The surface this binder covers is mostly helical, and it mixes charged and polar side chains with exposed hydrophobic ones from the helices and nearby loops. It belongs to an HTH marR-type domain-containing protein from an unclassified Sphingomonas, and the binder is a nanobody. All structures and effects described here were computed, with modelled complexes judged at their interface, and none was measured.

Target sequence: MRIAESFREAPVMTYHRNLVQCRLFNTLSSIAEAGEPCPTNDGLAERLGCDPRAVARAFTELREQALIAVEPARTQRRVTIVASGKSTAVIVPAKRIRSRRKVSI

Starting nanobody, numbered sequentially along the chain: QVQLQESGGGLVQAGGSLRLSCAASGSISRFNSMDWDRQAPGKQRELVATIYKNGRARYADSVKGRFTISRDNAKNTVYLQMNSLKPEDTAVYYCNANSYSRGRGLQVYWGQGTQVTVSS

Backbone model:
């Protein structure tokens, strides 16, 4: 059967959905392995060549599949790859620390 | 390596029912999700239903209340029960699955599709 390898004919919308899931998962896995912060959905969409709404949908589906866990952190998020336990970074911005110090006036 | 084969398509009158089957050549319990998609002539392929590893299901709004996705892990088969069929349900229906593999990441498998034709 030569069926399973025939990606070249798959329609873009449905194909894009499943492909976006696979590409997003593999990208998040690389980011987590490197200990880097998780990009925004816009940043991920740019990397993957797709619509940010497709990234958001793929995130939801990966969470539903229990392949990732997502913890919000104000304007950031920590994404954990369930199988490896590796997580993307959450950065404490220097700007926030400086803003807190400026309260004295 | 994993093969998916759809069956159960055919011609049916509006208001009728069909049950589609998607048989896998291996255990479906290792899939993280399985989907039914459809594509009508001249239209984009669209998601119809998803069943996740934990048994939870999601449906497109256009089929909610009429279609039911289910699975039988012992038979390595996923089903789509389609009731109250309408002519706009006419399409090729595709089964697909997602599986995680260490080293290869998340992988997707597709079937060849089965034609469903609903006459008015």
């Amino acid at each position: 059967m030569r069926i399973a390898e025939s990606f070249r004919e798959a329609p873009v919308m449905t194909y894009h959905r499943n492909l976006v899931q696979c590409r997003l998962f593999n990208t998040l896995s690389s980011i987590a392995e490197a200990g880097e912060p998780c990009p925004t959905n816009d940043g991920l969409a740019e990397r993957l060549g797709c619509d940010p709404r497709a990234v958001a949908r793929a995130f939801t589906e990966l969470r539903e599949q229990a392949l990732i866990a997502v913890e919000p952190a104000r304007t950031q998020r920590r994404v954990t790859i369930v199988a490896s336990g590796k997580s993307t970074a959450v950065i404490v911005p220097a700007k926030r620390i400086r803003s807190r110090r400026k309260v004295s006036i | 390596q994993v093969q998916l084969q759809e069956s159960g398509g055919g011609l049916v009158q509006a208001g009728g029912s069909l049950r589609l089957s998607c048989a896998a050549s291996g255990s479906i319990s290792r899939f993280n999700s399985m989907d039914w998609d459809r594509q009508a002539p001249g239209k984009q392929r669209e998601l119809v239903a998803t069943i996740y590893k934990n048994g939870r299901a999601r449906y497109a709004d256009s089929v909610k209340g009429r279609f039911t996705i289910s699975r039988d892990n012992a038979k390595n088969t996923v089903y789509l029960q389609m009731n109250s069929l309408k002519p706009e349900d006419t399409a090729v229906y595709y089964c697909n699955a997602n599986s995680y593999s260490r080293g290869r990441g998340l992988q997707v498998y597709w079937g060849q599709g089965t034609q469903v034709t609903v006459s008015s």

In the starting model, the binder's CDR3 lay across the target's Asn18, Gln21, Cys22 and Phe25. Asp35 in CDR1 formed a salt bridge with target Arg17, and Arg56 in CDR2 formed one with target Glu64. Each round mutated the best design so far, initially this one, and was compared with it.

Round 1 combined p.Thr50Gln in CDR2 with p.Asn96Arg in CDR3. Thr50 had grazed target Arg17, and Asn96 had hydrogen-bonded to target Asn18. The variant was predicted to bind much more weakly and had no reliable placement on the target. Both replacements are longer and may have crowded the interface.

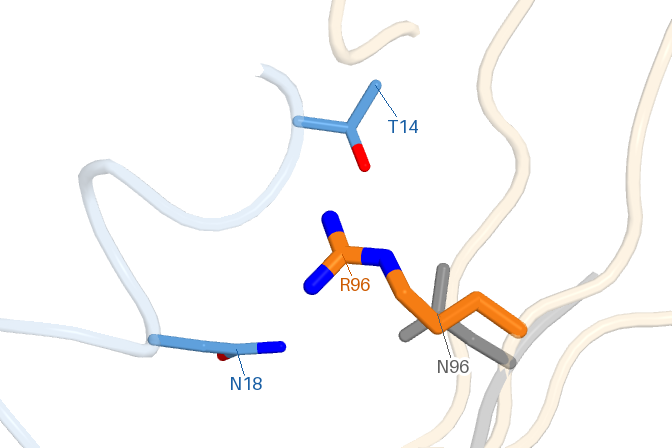
The p.Asn96Arg site with target Thr14 and Asn18, with the old side chain gray, the new one orange and target residues blue, as in all close-ups. The close-ups each come from a single predicted structure, whose polar contacts are dashed; the description keeps to bonds found in a majority of the models.

Round 2 brought p.Tyr52Arg in CDR2 and p.Tyr100Val in CDR3. Tyr52 had rested against target Gln65, and Tyr100 against target Phe25, Leu67 and Ala83. The result was a predicted loss, with no dependable model of the complex. Removing both aromatic rings probably cost packing surface.

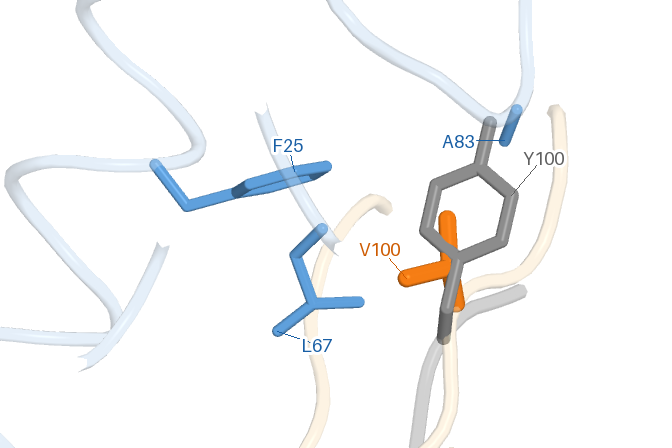
The p.Tyr100Val site with target Phe25, Leu67 and Ala83.

In round 3, p.Gly105Ile and p.Leu106Gln changed neighbors in CDR3. Gly105 had brushed target Phe25 and Asn26, while Leu106 had nestled among target Gln21, Cys22, Phe25 and Leu67. The pair was predicted to weaken binding greatly, and the docking became uncertain. A polar amide may suit that largely hydrophobic patch poorly, and replacing glycine could also have strained the loop.

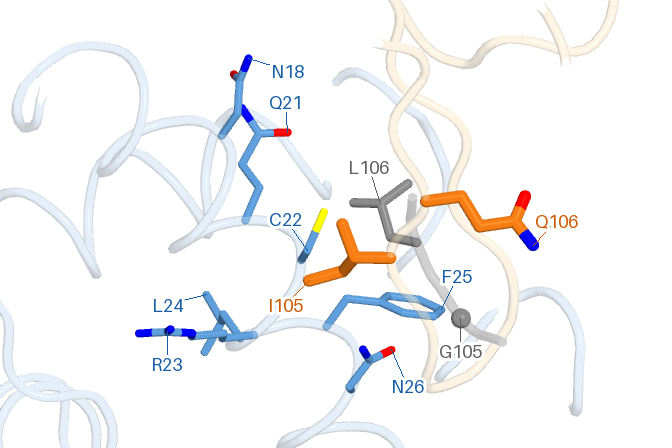
The p.Leu106Gln and p.Gly105Ile sites, overlaid on the earlier pose, with target Gln21, Cys22, Phe25 and Asn26.

Round 4 tried p.Asn32His in CDR1 with p.Tyr100Asp. Both original residues had touched target Leu67, and Tyr100 also met target Phe25 and Ala83. Predicted binding was far worse, and no convincing arrangement emerged. Holding a carboxylate against hydrophobic residues is costly, a plausible cause, although the histidine may have contributed.

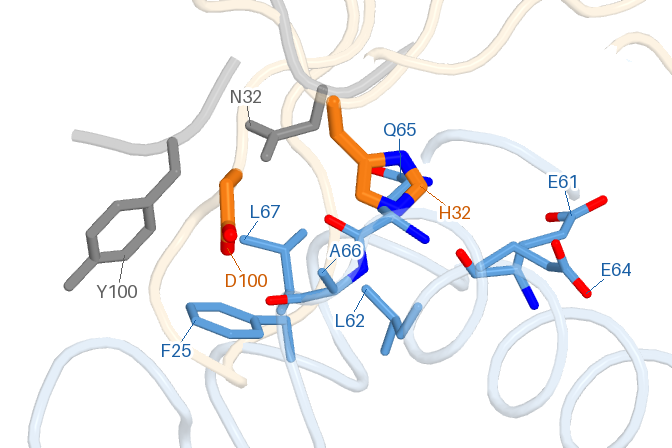
The p.Asn32His and p.Tyr100Asp sites, overlaid on the earlier pose, with target Phe25, Gln65 and Leu67.

Round 5 paired p.Tyr52His with p.Leu106Val, replacing the ring against target Gln65 and the leucine among target Gln21, Cys22, Phe25 and Leu67. A large predicted loss followed, without a trustworthy pose. Valine is hydrophobic but shorter than leucine, so it may have fallen short of the patch, and histidine offers a smaller ring than tyrosine.

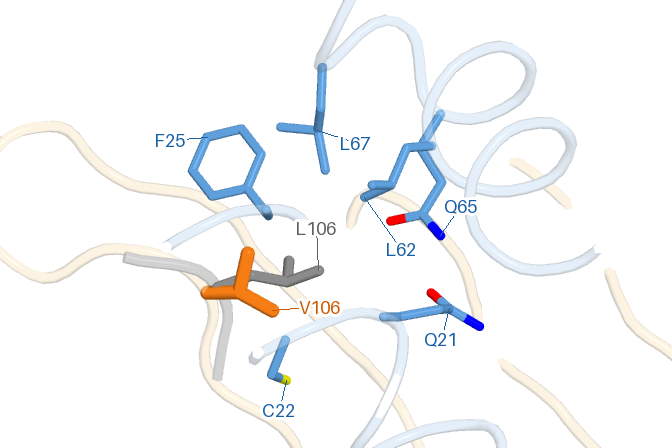
The p.Leu106Val site, overlaid on the earlier pose, with target Gln21, Cys22, Phe25 and Leu67.

Round 6 introduced p.Ala57Thr in CDR2 and p.Val108Leu in CDR3. Ala57 had made no lasting contact with the target, whereas Val108 had leaned on target Asn18 and Cys22. This variant was predicted to bind more tightly and became the best design so far, carrying both mutations forward. Leu108 kept those partners and added target Leu19, while Thr57 stayed clear. As the binder shifted, its Asn98 gained packing against target Cys22 and its Arg45 left target Thr14. Leucine's longer reach is the likelier explanation, though it was not tested alone.

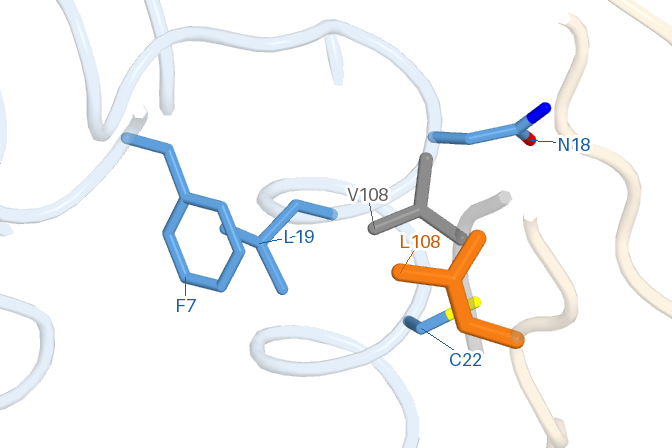
The p.Val108Leu site with target Phe7, Asn18, Leu19 and Cys22.

Round 7 made p.Ala97Arg and p.Asn98Gly in CDR3. Ala97 had lightly touched target Asn18, and Asn98 now hydrogen-bonded to that residue and lay against target Cys22. The mutations were predicted to weaken binding sharply, leaving the binder's position unresolved. Glycine has no side chain to keep those contacts, and a bulky arginine may have disturbed the base of the loop.

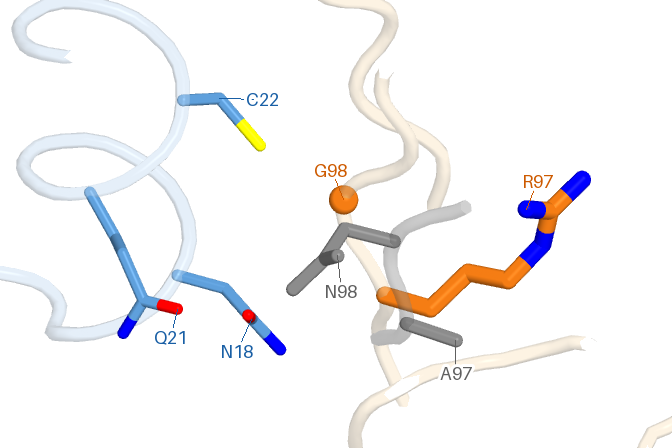
The p.Asn98Gly and p.Ala97Arg sites, overlaid on the earlier pose, with target Asn18, Gln21 and Cys22.

In round 8, p.Thr50Arg accompanied p.Tyr100Phe. Thr50 had only skimmed target Arg17, and Tyr100 sat against target Phe25 and Ala83. The variant was predicted to bind far worse and could not be placed with confidence. Phenylalanine keeps the ring, so suspicion falls on a large positive residue beside the target's arginine, but the missing hydroxyl may also have mattered.

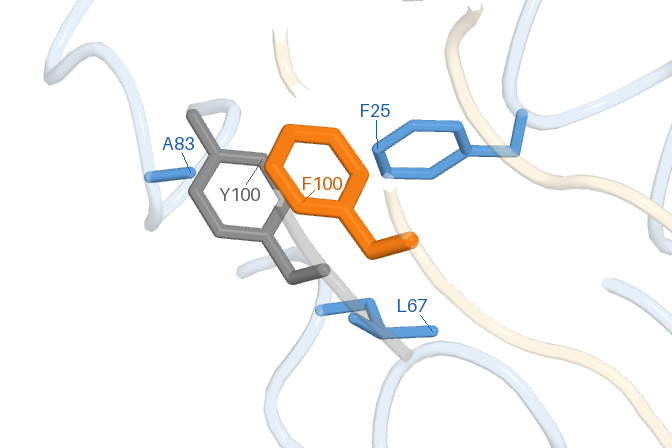
The p.Tyr100Phe site with target Phe25, Leu67 and Ala83.

Round 9 joined p.Thr50Val to p.Leu108Ser. Thr50 lay just within reach of target Arg17, and Leu108 covered target Asn18, Leu19 and Cys22. The predicted loss was large, and the modelled complex unreliable. Small, polar serine probably could not replace leucine's packing. Valine is close to threonine in shape, though it too gives up a hydroxyl.

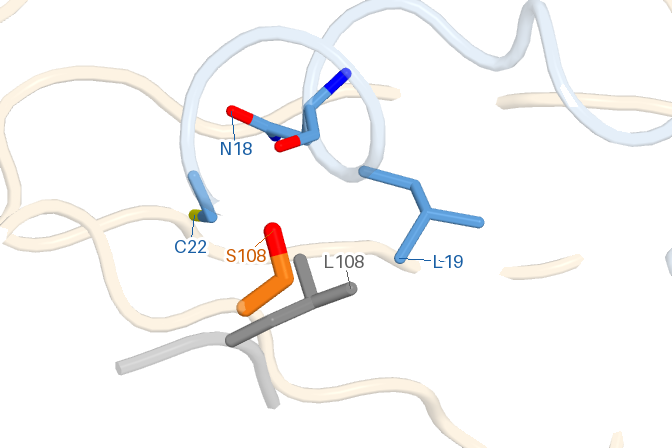
The p.Leu108Ser site, overlaid on the earlier pose, with target Asn18, Leu19 and Cys22.

Round 10 tested p.Arg30Ser in CDR1 with p.Asn98Leu. Arg30 had no persistent partner on the target, while Asn98 hydrogen-bonded to target Asn18 and touched target Cys22. The outcome was a predicted gain, and both mutations were kept in the new best design so far. Ser30 remained out of contact, and Leu98 settled against target Asn18 and Gln21. The binder moved, and its Asp35 gained a hydrogen bond to target Asn18, while its Arg45 lost target His16 and its Leu108 lost target Cys22. Polar side chains also offer surface to pack against, and leucine may have used it while Asp35 satisfied the target's amide. A contribution from Ser30 cannot be excluded.

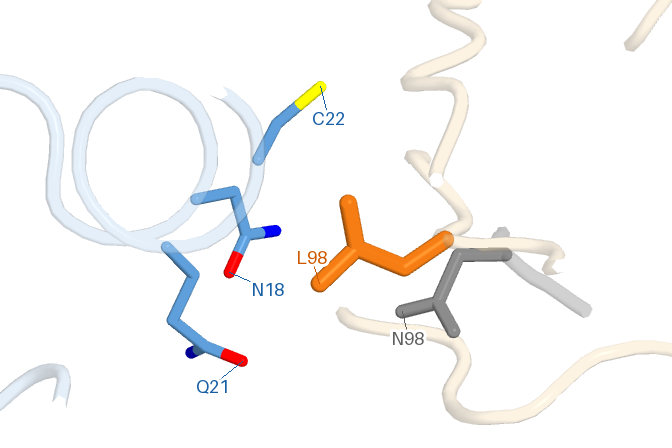
The p.Asn98Leu site with target Asn18, Gln21 and Cys22.

Round 11 applied p.Tyr52Leu and p.Tyr100Gln. By now Tyr52 hydrogen-bonded to target Glu61 besides lying on target Gln65, and Tyr100 met target Phe25 and Ala83. Much weaker binding was predicted. Leu52 kept only Gln65, and Gln100 touched Phe25 and Leu67 of the target. The binder's Ser33 and Arg45 picked up target Gln65 and His16, respectively, but its Arg56 lost the salt bridge to target Glu64. The new contacts apparently could not make up for the rings and the lost bonds to the glutamates.

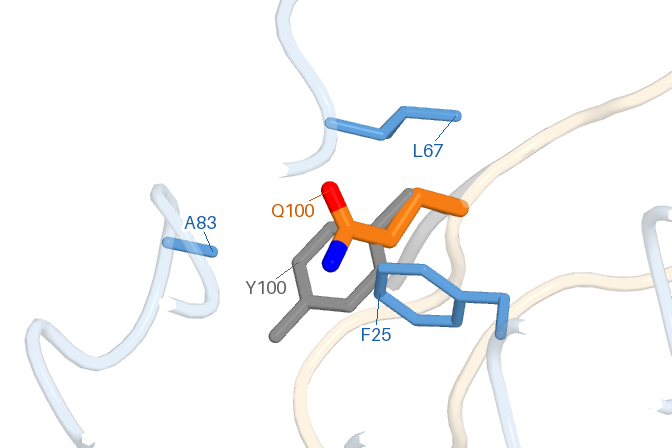
The p.Tyr100Gln site with target Phe25, Leu67 and Ala83.

Round 12 altered CDR2 with p.Tyr52Phe and p.Arg56Glu. Tyr52 had engaged target Glu61 and Gln65, and Arg56 had paired with target Glu64. The variant was predicted to bind more weakly. Phe52 still lay on Gln65 but could not hydrogen-bond to Glu61, and Glu56 held no stable contact. In the shifted pose, binder Leu108 regained target Cys22, but binder Arg58 lost its salt bridge to target Glu61. This acidic stretch of the target seems to favor donors and positive charge.

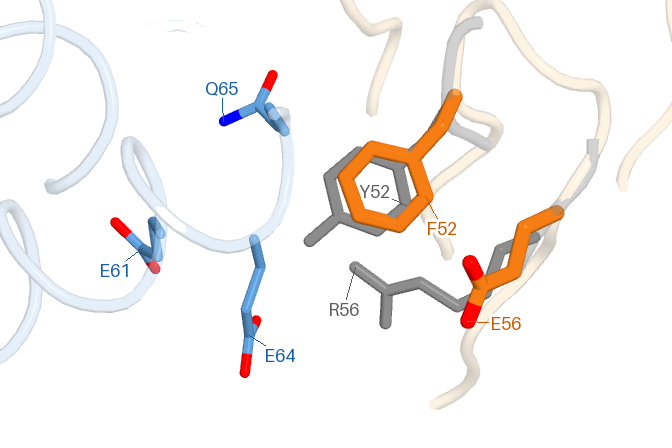
The p.Tyr52Phe and p.Arg56Glu sites with target Glu61, Glu64 and Gln65.

In round 13, p.Leu98Asn and p.Leu108Val restored two starting residues. Leu98 had covered target Asn18 and Gln21, and Leu108 target Asn18 and Leu19. Together they produced a large predicted loss. Asn98 hydrogen-bonded to target Asn18, Val108 touched target Asn18 and Cys22, and the binder shifted, its Trp110 leaving target Phe7. Because Ser30 and Thr57 were still present, this points to the leucines as a source of the earlier predicted gains, without separating one from the other.

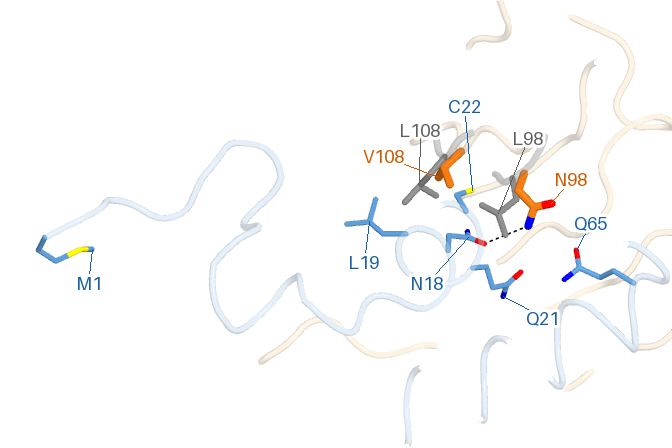
The p.Leu108Val and p.Leu98Asn sites with target Asn18, Leu19, Gln21 and Cys22.

Round 14 combined p.Tyr52Leu with p.Leu106Tyr. Tyr52 had contacted target Glu61 and Gln65, while Leu106 lay against target Cys22, Phe25 and Leu67, its backbone hydrogen-bonded to target Asn26. This design was predicted to bind much worse, with no credible docking. Tyrosine may be too bulky for a space that fits leucine, although the change at position 52 could account for the loss by itself.

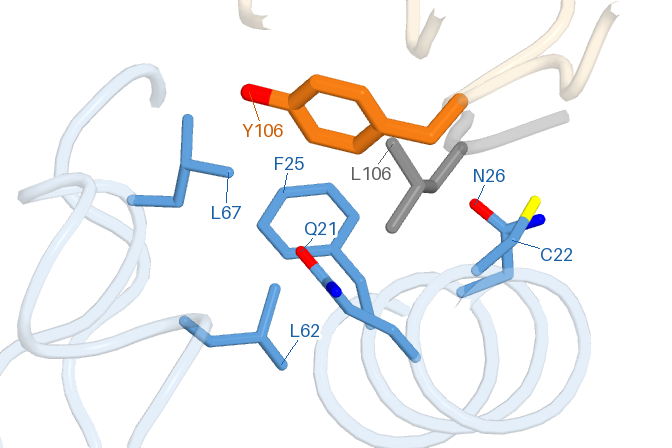
The p.Leu106Tyr site with target Cys22, Phe25, Asn26 and Leu67.

Round 15 put p.Asp35Pro alongside p.Leu106Gln. Asp35 had made a salt bridge to target Arg17 and a hydrogen bond to target Asn18, and Leu106 had occupied the patch by target Cys22, Phe25 and Leu67. Predicted binding weakened greatly, and the pose was indeterminate. Proline removes the charge and can distort a strand, while glutamine probably mismatched the hydrophobic patch.

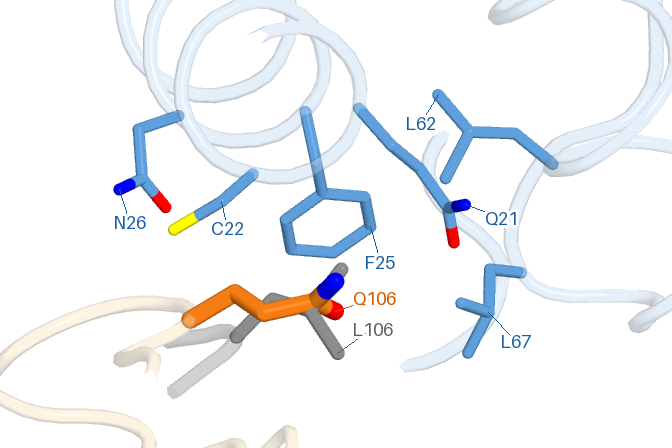
The p.Leu106Gln site with target Cys22, Phe25, Asn26 and Leu67.

Round 16 made p.Asn96Leu and p.Tyr109Pro in CDR3. Asn96 by then only grazed target Asn18, and Tyr109 had no regular contact. The variant was predicted to bind far more weakly. Neither new residue engaged the target, and binder Leu98 lost target Gln21. The contacts explain little here, though a distorted loop base is possible.

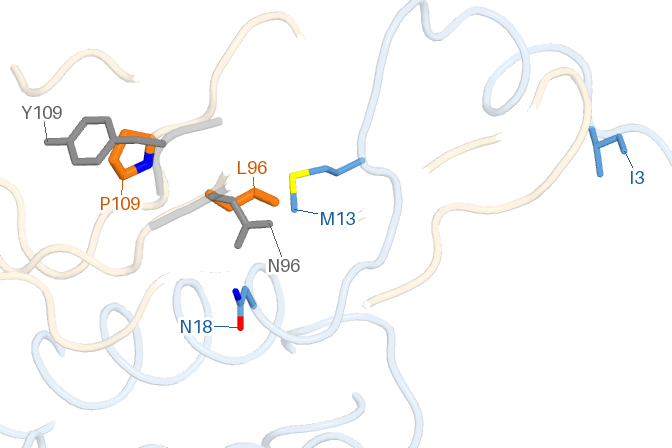
The p.Asn96Leu and p.Tyr109Pro sites with target Ile3, Met13 and Asn18.

The best design overall came from round 10 and carried p.Arg30Ser, p.Ala57Thr, p.Asn98Leu and p.Val108Leu. It was predicted to bind much more tightly than the starting nanobody, with moderate confidence in the modelled interface.

Final sequence: QVQLQESGGGLVQAGGSLRLSCAASGSISSFNSMDWDRQAPGKQRELVATIYKNGRTRYADSVKGRFTISRDNAKNTVYLQMNSLKPEDTAVYYCNALSYSRGRGLQLYWGQGTQVTVSS

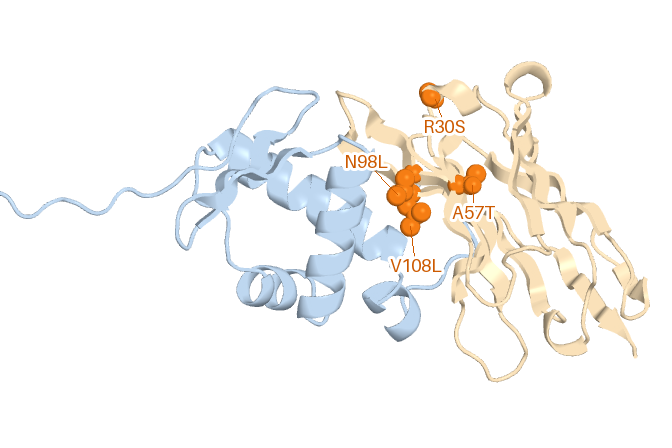
The whole final complex, with the target pale blue, the binder pale orange and side chains that differ from the start as orange spheres.

For this target, the predictions favor a hydrophobic CDR3 flanked by matched charges. Leucines at binder positions 98 and 108 covered the target's helix around Asn18, Leu19 and Gln21, while Leu106 and Tyr100 covered the patch around target Phe25. The binder's Asp35 and Asp37 answered target Arg17, and its Tyr52, Arg56 and Arg58 supplied a hydroxyl and positive charge for target Glu61 and Glu64. Framework Trp110 added packing against target Ala4 and Phe7.

The predictions disfavored shorter or more polar residues at the CDR3 leucines, a larger ring at 106, replacing either interface tyrosine, negative charge at 56, and proline at 35 or 109. Every variant that changed Thr50 or Asn96 was also predicted to bind worse, even though their contacts were modest. Since the mutations always came in pairs, these preferences are inferences about each position.